Interviewer: The target is antirestriction protein ArdR: MKAIVTIAQLIEALRSTAAKWRAGNQEHREGVVLVWDGEVYGWKNELRDPDSERPSAYALDKAGLIFRAEGGDDYNGAKAWVAVDPDTQ

The starting antibody Fv, with heavy (HC) and light (LC) chains each numbered sequentially, is: VH: EVQLVQSGAEVKKPGSSVKVSCKASGGTFSDGDISWVRQAPGQGLEWMGVINPAAGITNYAQKFQGRVTITADESTSTAYMELSSLRSEDTAVYYCARSNPYTRRGGFLYWGQGTLVTVSS VL: NFMLTQPHSVSESPGKTVTISCTRSSGSISSSYVQWYQQRPGSAPTTVIYEEGMRPSGVPDRFSGSIDSSSNSASLTISGLKTEDEADYYCQSYDKSVDSYVFGGGTKLTVL

Predicted complex (target, then binder):
Amino acid sequence: MKAIVTIAQLIEALRSTAAKWRAGNQEHREGVVLVWDGEVYGWKNELRDPDSERPSAYALDKAGLIFRAEGGDDYNGAKAWVAVDPDTQ
Amino acid sequence: EVQLVQSGAEVKKPGSSVKVSCKASGGTFSDGDISWVRQAPGQGLEWMGVINPAAGITNYAQKFQGRVTITADESTSTAYMELSSLRSEDTAVYYCARSNPYTRRGGFLYWGQGTLVTVSS
Amino acid sequence: NFMLTQPHSVSESPGKTVTISCTRSSGSISSSYVQWYQQRPGSAPTTVIYEEGMRPSGVPDRFSGSIDSSSNSASLTISGLKTEDEADYYCQSYDKSVDSYVFGGGTKLTVL
């Protein structure tokens, strides 16, 4: 049983996960790393096409900025990428 | 690890139907789409259709609309593809493939071993 | 409704690098993910690249995928070619207009 993490812990975990993936995939230093339920599942050359992702997927750029796919539904995909504030305390 | 194991080879007469099974193990059966792809001898890969097991929603390539039925049984973690009104040109290897569950219409990550269906008189 | 066009065959020597192209006929190559599958003779396909640039576990990093919006194409690049890489390679993308997957025609890679 895993406890629910805080928003700050989730953001830190996302950044760590993306950085670890990029370290093993250095040909993809640019673009965004796509994360679902704590696992990297995709990469794109830039932040684009929110309708290719399910709502609540995360994208992390090379600087560690975090975006969440919002709106829509699982079948039609998300409607927008929305920036997530990493300093939610 | 996800594995897909398909039913054995079949020999069918023209005008009949065939139903191929695809049993998934590992992972969560309902998390990803299952597609069916065929390959005639010496030819390329041809997508036939897909099922989302959680929602029971199917979509078929227009070429097969009306002849193909794709189903899934979550209790046995098994998907099925039934092709009716068989013709000799339906002779092919039929593959099931499981998509990445985390994206809309994700890429195929796992493939079954294939099922040869031979249609001959 | 688009097609994905691949060269029928390519060849290259062991240790060298080969690039297999996949050109989309209409609409943008970047509007949907591109996948690459390897199929050895008599075997089922296996996935070497999914979601544009992802490698499944067990696929060596000498396999890489890329897209080029200016030529409207995707590429599979295989460096350090080995004789075991001799296979057919298929690209695949998704056609949103008809809600269907599209395969390229396949490329036979010969390693000589």

All structures, and all verdicts on binding, are computed rather than measured.

Describe what happens to predicted affinity with tyrosines in place of HC Arg104 and Arg105.

Designer: It falls sharply. In the starting design, both arginines hydrogen-bond to target Tyr75, and HC Arg104 also lies against target Ser52 and Asn76. The variant has no reliable bound structure, so neither tyrosine can be singled out. The start remains the running best.

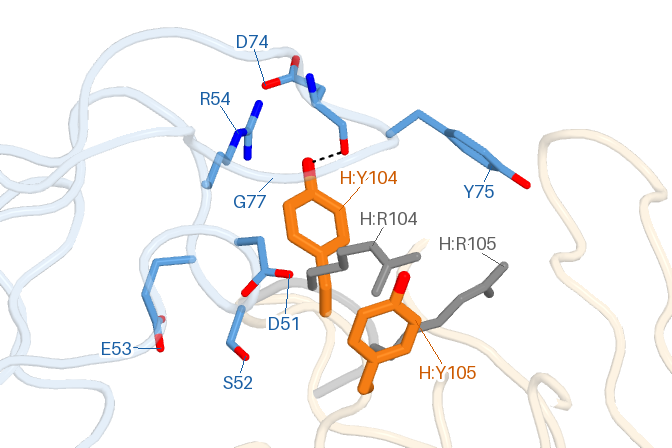
Tyrosines in place of HC Arg104 and Arg105 near target Ser52 and Tyr75, with old side chains gray, new ones orange and target residues blue. Each close-up shows one of several predicted models, with close polar atoms joined by dashes; the text follows the consensus of the predictions, so the two can differ.

Interviewer: How would binding shift with glycine in place of LC Ser30 and tryptophan in place of LC Tyr33?

Designer: It would probably strengthen. Glycine keeps the backbone hydrogen bond to target Arg48. Tryptophan covers target Leu34, Lys44 and Glu53 as tyrosine does, without the bond to Glu53. HC Arg104 also trades its bond to target Ser52 for bonds to the Asp51 and Asp74 backbones. Either change could be responsible, and both enter the running best.

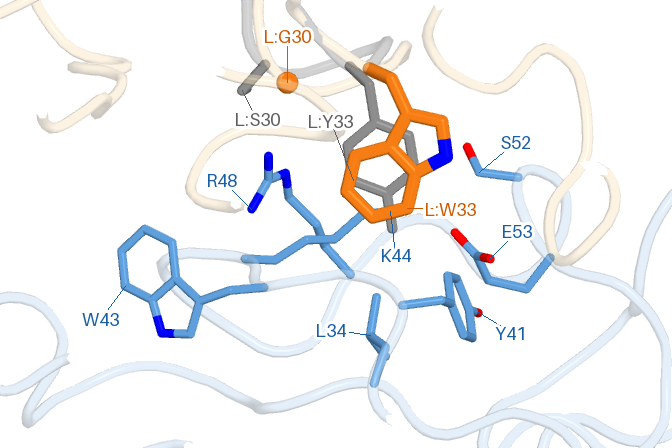
Glycine and tryptophan in place of LC Ser30 and Tyr33, near target Lys44, Arg48 and Glu53.

Interviewer: Does the design with alanine in place of LC Gly30 and glutamate in place of LC Gly53 lose affinity?

Designer: Yes, a large loss is predicted. LC Gly30 and Gly53 bond through their backbones to target Arg48 and His28, respectively. Side chains might crowd these close approaches, but there is no dependable model to confirm that.

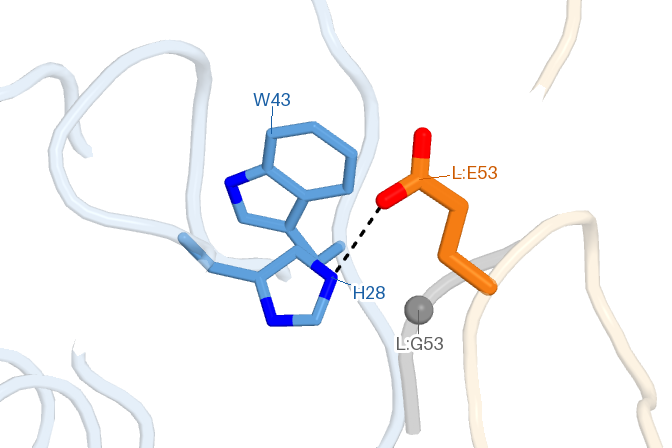
Glutamate in place of LC Gly53, near target His28 and Trp43.

Interviewer: Do tyrosine in place of LC Trp33 and aspartate in place of LC Glu52 strengthen binding?

Designer: No, predicted binding gets weaker. Tyrosine regains the bond to target Glu53 but leaves Leu34. Aspartate keeps the salt bridge to target Arg48 but loses Lys44 and the Asn45 backbone, perhaps because it is one carbon shorter. HC Thr103 loses its contacts too.

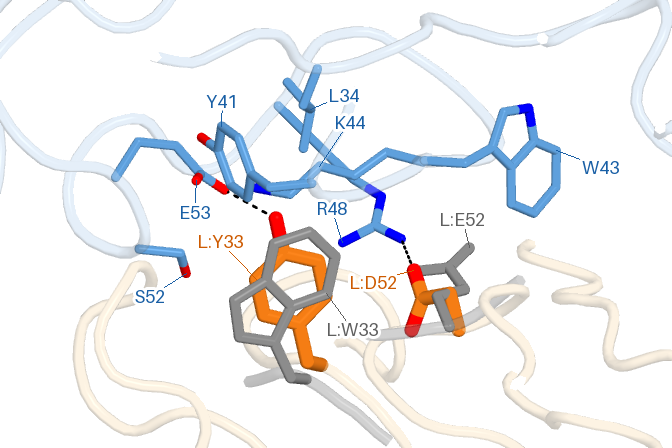
Tyrosine and aspartate in place of LC Trp33 and Glu52, near target Lys44, Arg48 and Glu53.

Interviewer: Describe the effect of glutamine in place of LC Gly30 and methionine in place of LC Glu52.

Designer: Predicted affinity falls steeply, and no convincing complex emerges. Uncharged methionine cannot reproduce glutamate's salt bridge to target Arg48, a plausible cost, though the glutamine may also matter.

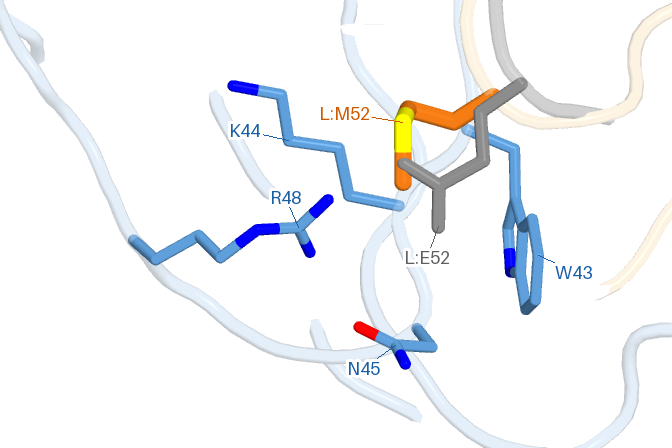
Methionine in place of LC Glu52, overlaid on the earlier pose near target Asn45 and Arg48.

Interviewer: How would binding shift with tryptophan in place of HC Pro101 and asparagine in place of LC Arg55?

Designer: It would likely weaken greatly. The proline's backbone bonds to target Arg54, while the arginine reaches target Gly24, Asn25 and Glu27. The variant's placement is uncertain, but losing proline's rigidity or arginine's charge pairing with Glu27 could each hurt.

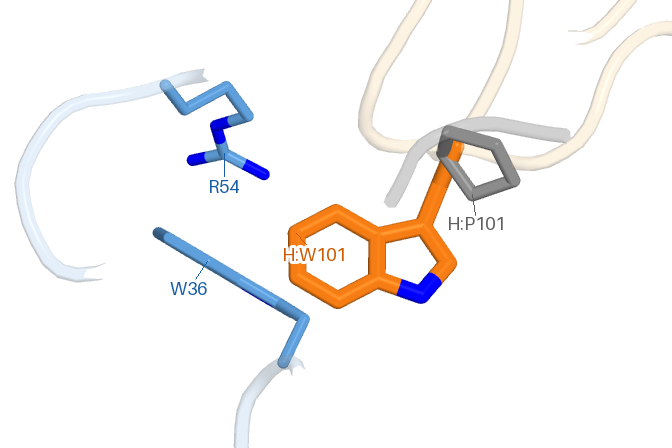
Tryptophan in place of HC Pro101, overlaid on the earlier pose near target Trp36 and Arg54.

Interviewer: Is affinity lost with tyrosine in place of HC Thr103 and serine in place of LC Gly53?

Designer: Yes, much of the predicted affinity is lost. The threonine touches target Tyr41 and hydrogen-bonds to Ser52 and Glu53, and the glycine bonds to target His28. Both replacements add bulk where room may be scarce, although the new contacts are unresolved.

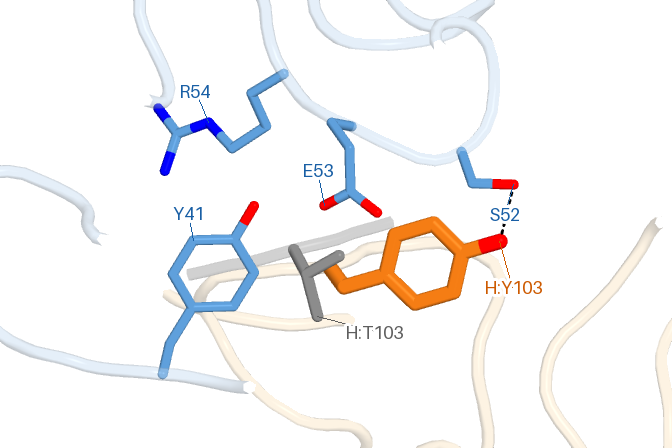
Tyrosine in place of HC Thr103, near target Tyr41, Ser52 and Glu53.

Interviewer: Do isoleucine in place of HC Thr103 and glycine in place of HC Arg104 strengthen binding?

Designer: No, modelled binding gets far weaker, with no trustworthy bound arrangement. Isoleucine lacks threonine's hydroxyl, and glycine removes a side chain that bonds to the backbones of target Asp51, Asp74 and Tyr75. Either could loosen the loop's hold.

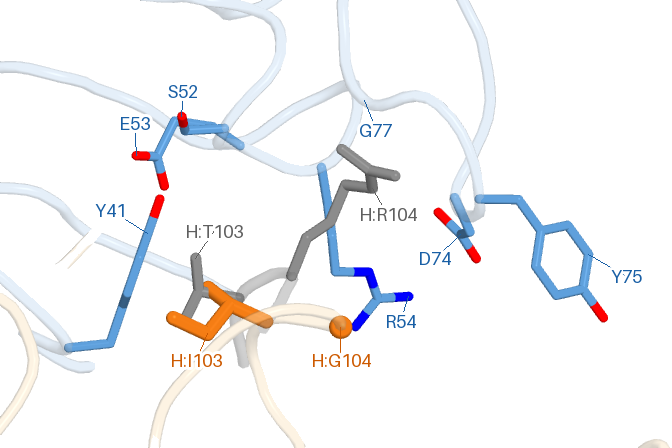
Isoleucine and glycine in place of HC Thr103 and Arg104, near target Glu53, Asp74 and Tyr75.

Interviewer: Describe the result of serine in place of LC Gly30 and proline in place of LC Gly53.

Designer: Predicted affinity drops a long way, and the complex is poorly defined. Serine bonds to target Arg48 in the starting design, so I suspect the proline more. It restricts the backbone and has no amide hydrogen, which could disrupt the bond to target His28.

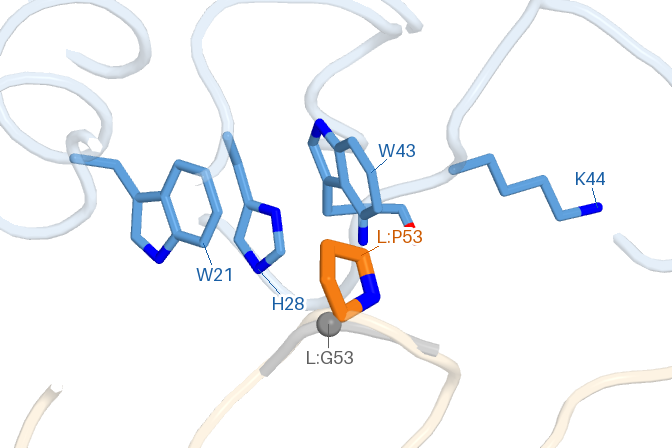
Proline in place of LC Gly53, overlaid on the earlier pose near target His28 and Trp43.

Interviewer: How would binding respond to lysine in place of LC Ser31, with proline in place of LC Gly53?

Designer: It would likely be much weaker. In the running best, the serine's backbone bonds to target Ser52 and the glycine's to target His28. No credible structure shows what replaces them. Every design that replaces LC Gly53 so far fares badly, though always alongside another change.

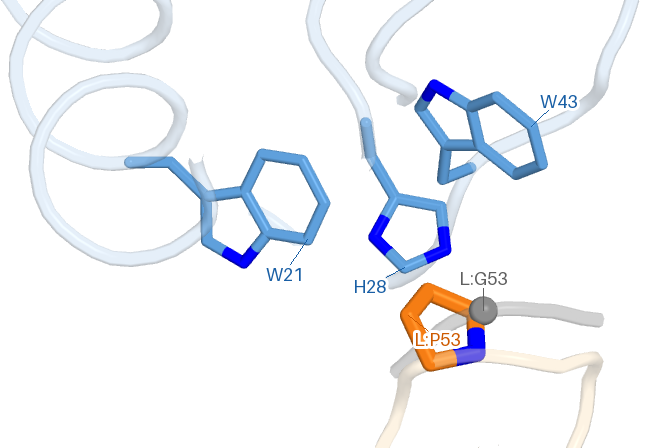
Proline in place of LC Gly53, near target Trp21, His28 and Trp43.

Interviewer: Does the design with tyrosine in place of LC Trp33 and lysine in place of LC Met54 lose affinity?

Designer: Yes, the computed loss is large. The methionine nestles against target Trp21, Val40, Tyr41 and Gly42, a largely nonpolar patch where burying a charge is probably costly. That remains an inference, since two residues change and the variant cannot be placed reliably.

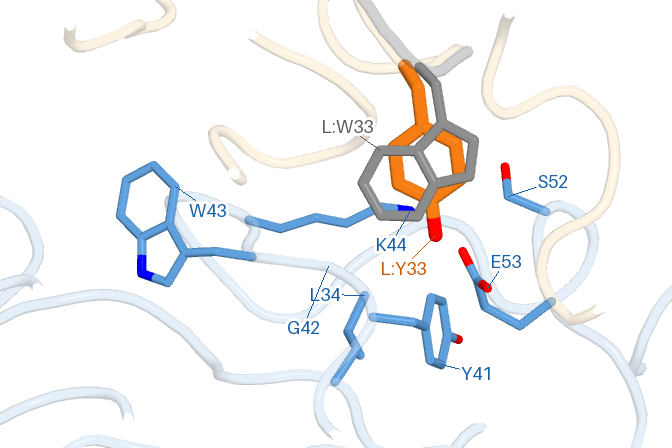
Tyrosine in place of LC Trp33, overlaid on the earlier pose near target Leu34, Lys44 and Glu53.

Interviewer: Do glycine in place of HC Thr103 and tyrosine in place of HC Arg104 strengthen binding?

Designer: Yes, predicted binding strengthens greatly, making this the running best. Threonine's contacts go, but the backbones of HC Gly103 and Tyr102 now bond to target Arg54. The new ring lies along target Ser52, Glu53 and Arg54, with a hydrogen bond to the Asp74 backbone. The gain comes despite LC Lys96 losing its salt bridge to target Asp51.

HC Tyr104 also appears in the first variant, so its neighbours seem to matter. Glycine may let the ring settle, or keeping HC Arg105 may be important.

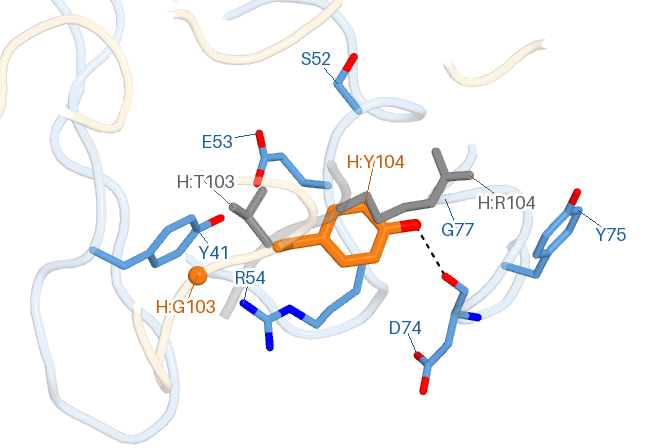
Glycine and tyrosine in place of HC Thr103 and Arg104, near target Glu53, Arg54 and Asp74.

Interviewer: Describe the effect of tyrosine in place of LC Trp33 and methionine in place of LC Asp99.

Designer: Predicted affinity rises, and both changes join the running best. Tyrosine covers less of the target than tryptophan, but keeps target Tyr41, Lys44 and the hydrogen bond to Glu53 that tryptophan makes in this setting. Methionine gives up aspartate's bond to target Tyr75 but still rests against it, and a nonpolar chain may suit that ring. HC Tyr104 also gains target Gly77. Neither change can be credited alone.

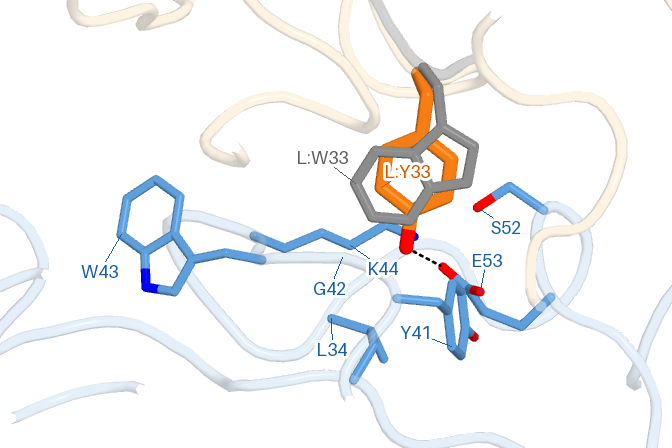
Tyrosine in place of LC Trp33, near target Tyr41, Lys44 and Glu53.

Interviewer: How would binding shift with aspartate in place of HC Gly103 and asparagine in place of HC Tyr104?

Designer: It would probably weaken severely. Aspartate may hinder the backbone's approach to target Arg54, and asparagine offers much less surface than the ring lying between target Ser52 and Gly77. Without a well-defined complex, both explanations are tentative.

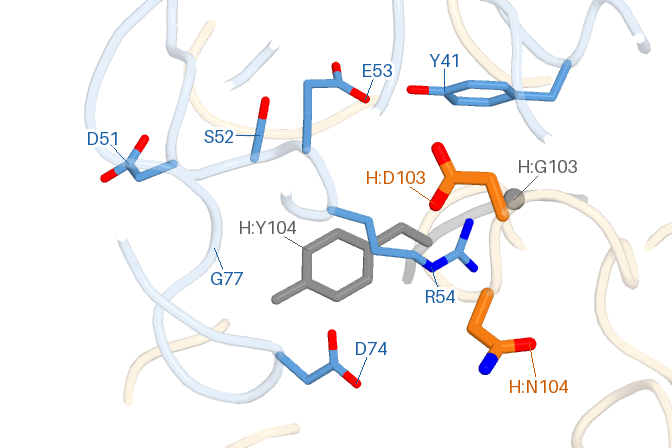
Aspartate and asparagine in place of HC Gly103 and Tyr104, overlaid on the earlier pose near target Arg54 and Asp74.

Interviewer: Is affinity lost with leucine in place of HC Tyr104 and glycine in place of LC Arg55?

Designer: Yes, a heavy loss is predicted. Leucine keeps much of tyrosine's packing but cannot make its bonds to the target Asp74 and Gly77 backbones. Glycine forfeits the hydrogen bond to target Asn25 and the salt bridge to Glu27. HC Tyr102 and Gly103 also release target Arg54, although HC Pro101 picks it up.

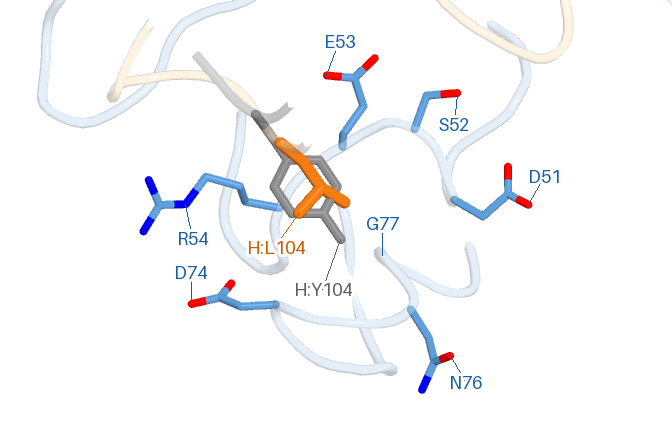
Leucine in place of HC Tyr104, near target Arg54, Asp74 and Gly77.

Interviewer: Do phenylalanine in place of HC Tyr104 and asparagine in place of LC Tyr33 strengthen binding?

Designer: No, binding is expected to weaken. Phenylalanine touches the same residues but, lacking the hydroxyl, loses the bonds to target Asp74 and Gly77. Asparagine hydrogen-bonds to target Lys44, Ser52 and Glu53, yet gives up the ring's packing. LC Gly30 and Glu51 also lose their bonds to target Arg48 and Trp43. The new polar contacts apparently do not compensate.

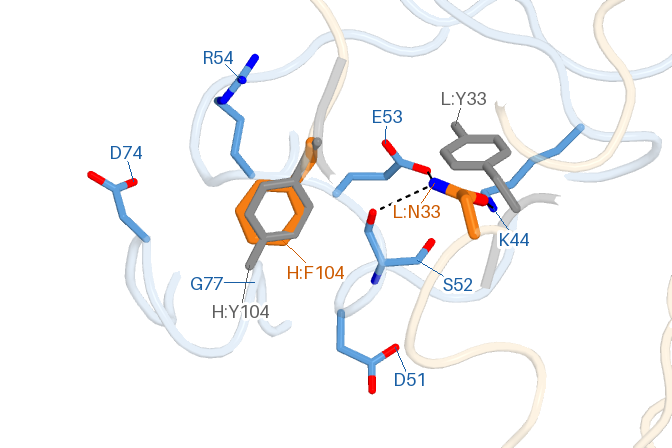
Phenylalanine and asparagine in place of HC Tyr104 and LC Tyr33, near target Lys44, Glu53 and Asp74.

Interviewer: Which design comes out best overall?

Designer: The one carrying HC Gly103 and Tyr104 with LC Gly30 and Met99, and with LC Tyr33 as at the start. It is predicted to bind far better than the starting design: VH: EVQLVQSGAEVKKPGSSVKVSCKASGGTFSDGDISWVRQAPGQGLEWMGVINPAAGITNYAQKFQGRVTITADESTSTAYMELSSLRSEDTAVYYCARSNPYGYRGGFLYWGQGTLVTVSS VL: NFMLTQPHSVSESPGKTVTISCTRSSGSIGSSYVQWYQQRPGSAPTTVIYEEGMRPSGVPDRFSGSIDSSSNSASLTISGLKTEDEADYYCQSYDKSVMSYVFGGGTKLTVL

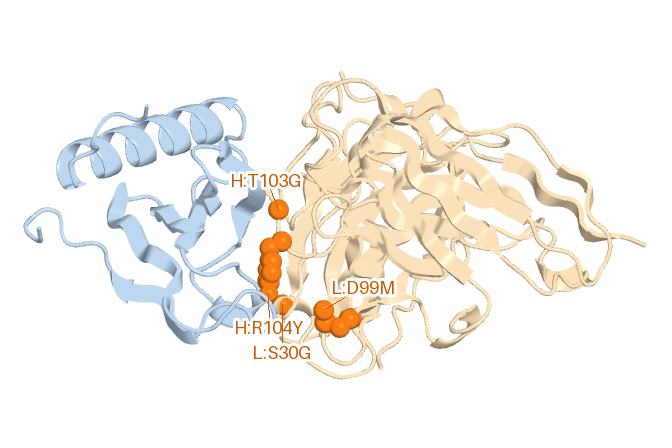
The whole final complex, with the target pale blue, the binder pale orange and side chains that differ from the start as orange spheres.

Interviewer: What does this target want from a binder?

Designer: In the third HC loop, the predictions favor glycine at 103 beside tyrosine at 104. That pairing offers backbone bonds to target Arg54, a ring for packing and a hydroxyl for the target Asp74 and Gly77 backbones. On either side, HC Tyr102 meets target Trp36 and HC Arg105 bonds to target Tyr75.

In the second LC loop, they favor a long acidic side chain at 52 for target Arg48, glycine at 53 by target His28, nonpolar methionine at 54 for the target Trp21 patch, and arginine at 55 for target Glu27. Elsewhere on the LC, they favor glycine at 30, an aromatic ring at 33 and methionine at 99.

Because the changes come in pairs, each single-position preference is an inference. With that caveat, the predictions argue against adding bulk at LC 53 or HC 103, putting a charge at LC 54, removing the charges at LC 52 and 55, or stripping HC Tyr104 of its ring or hydroxyl.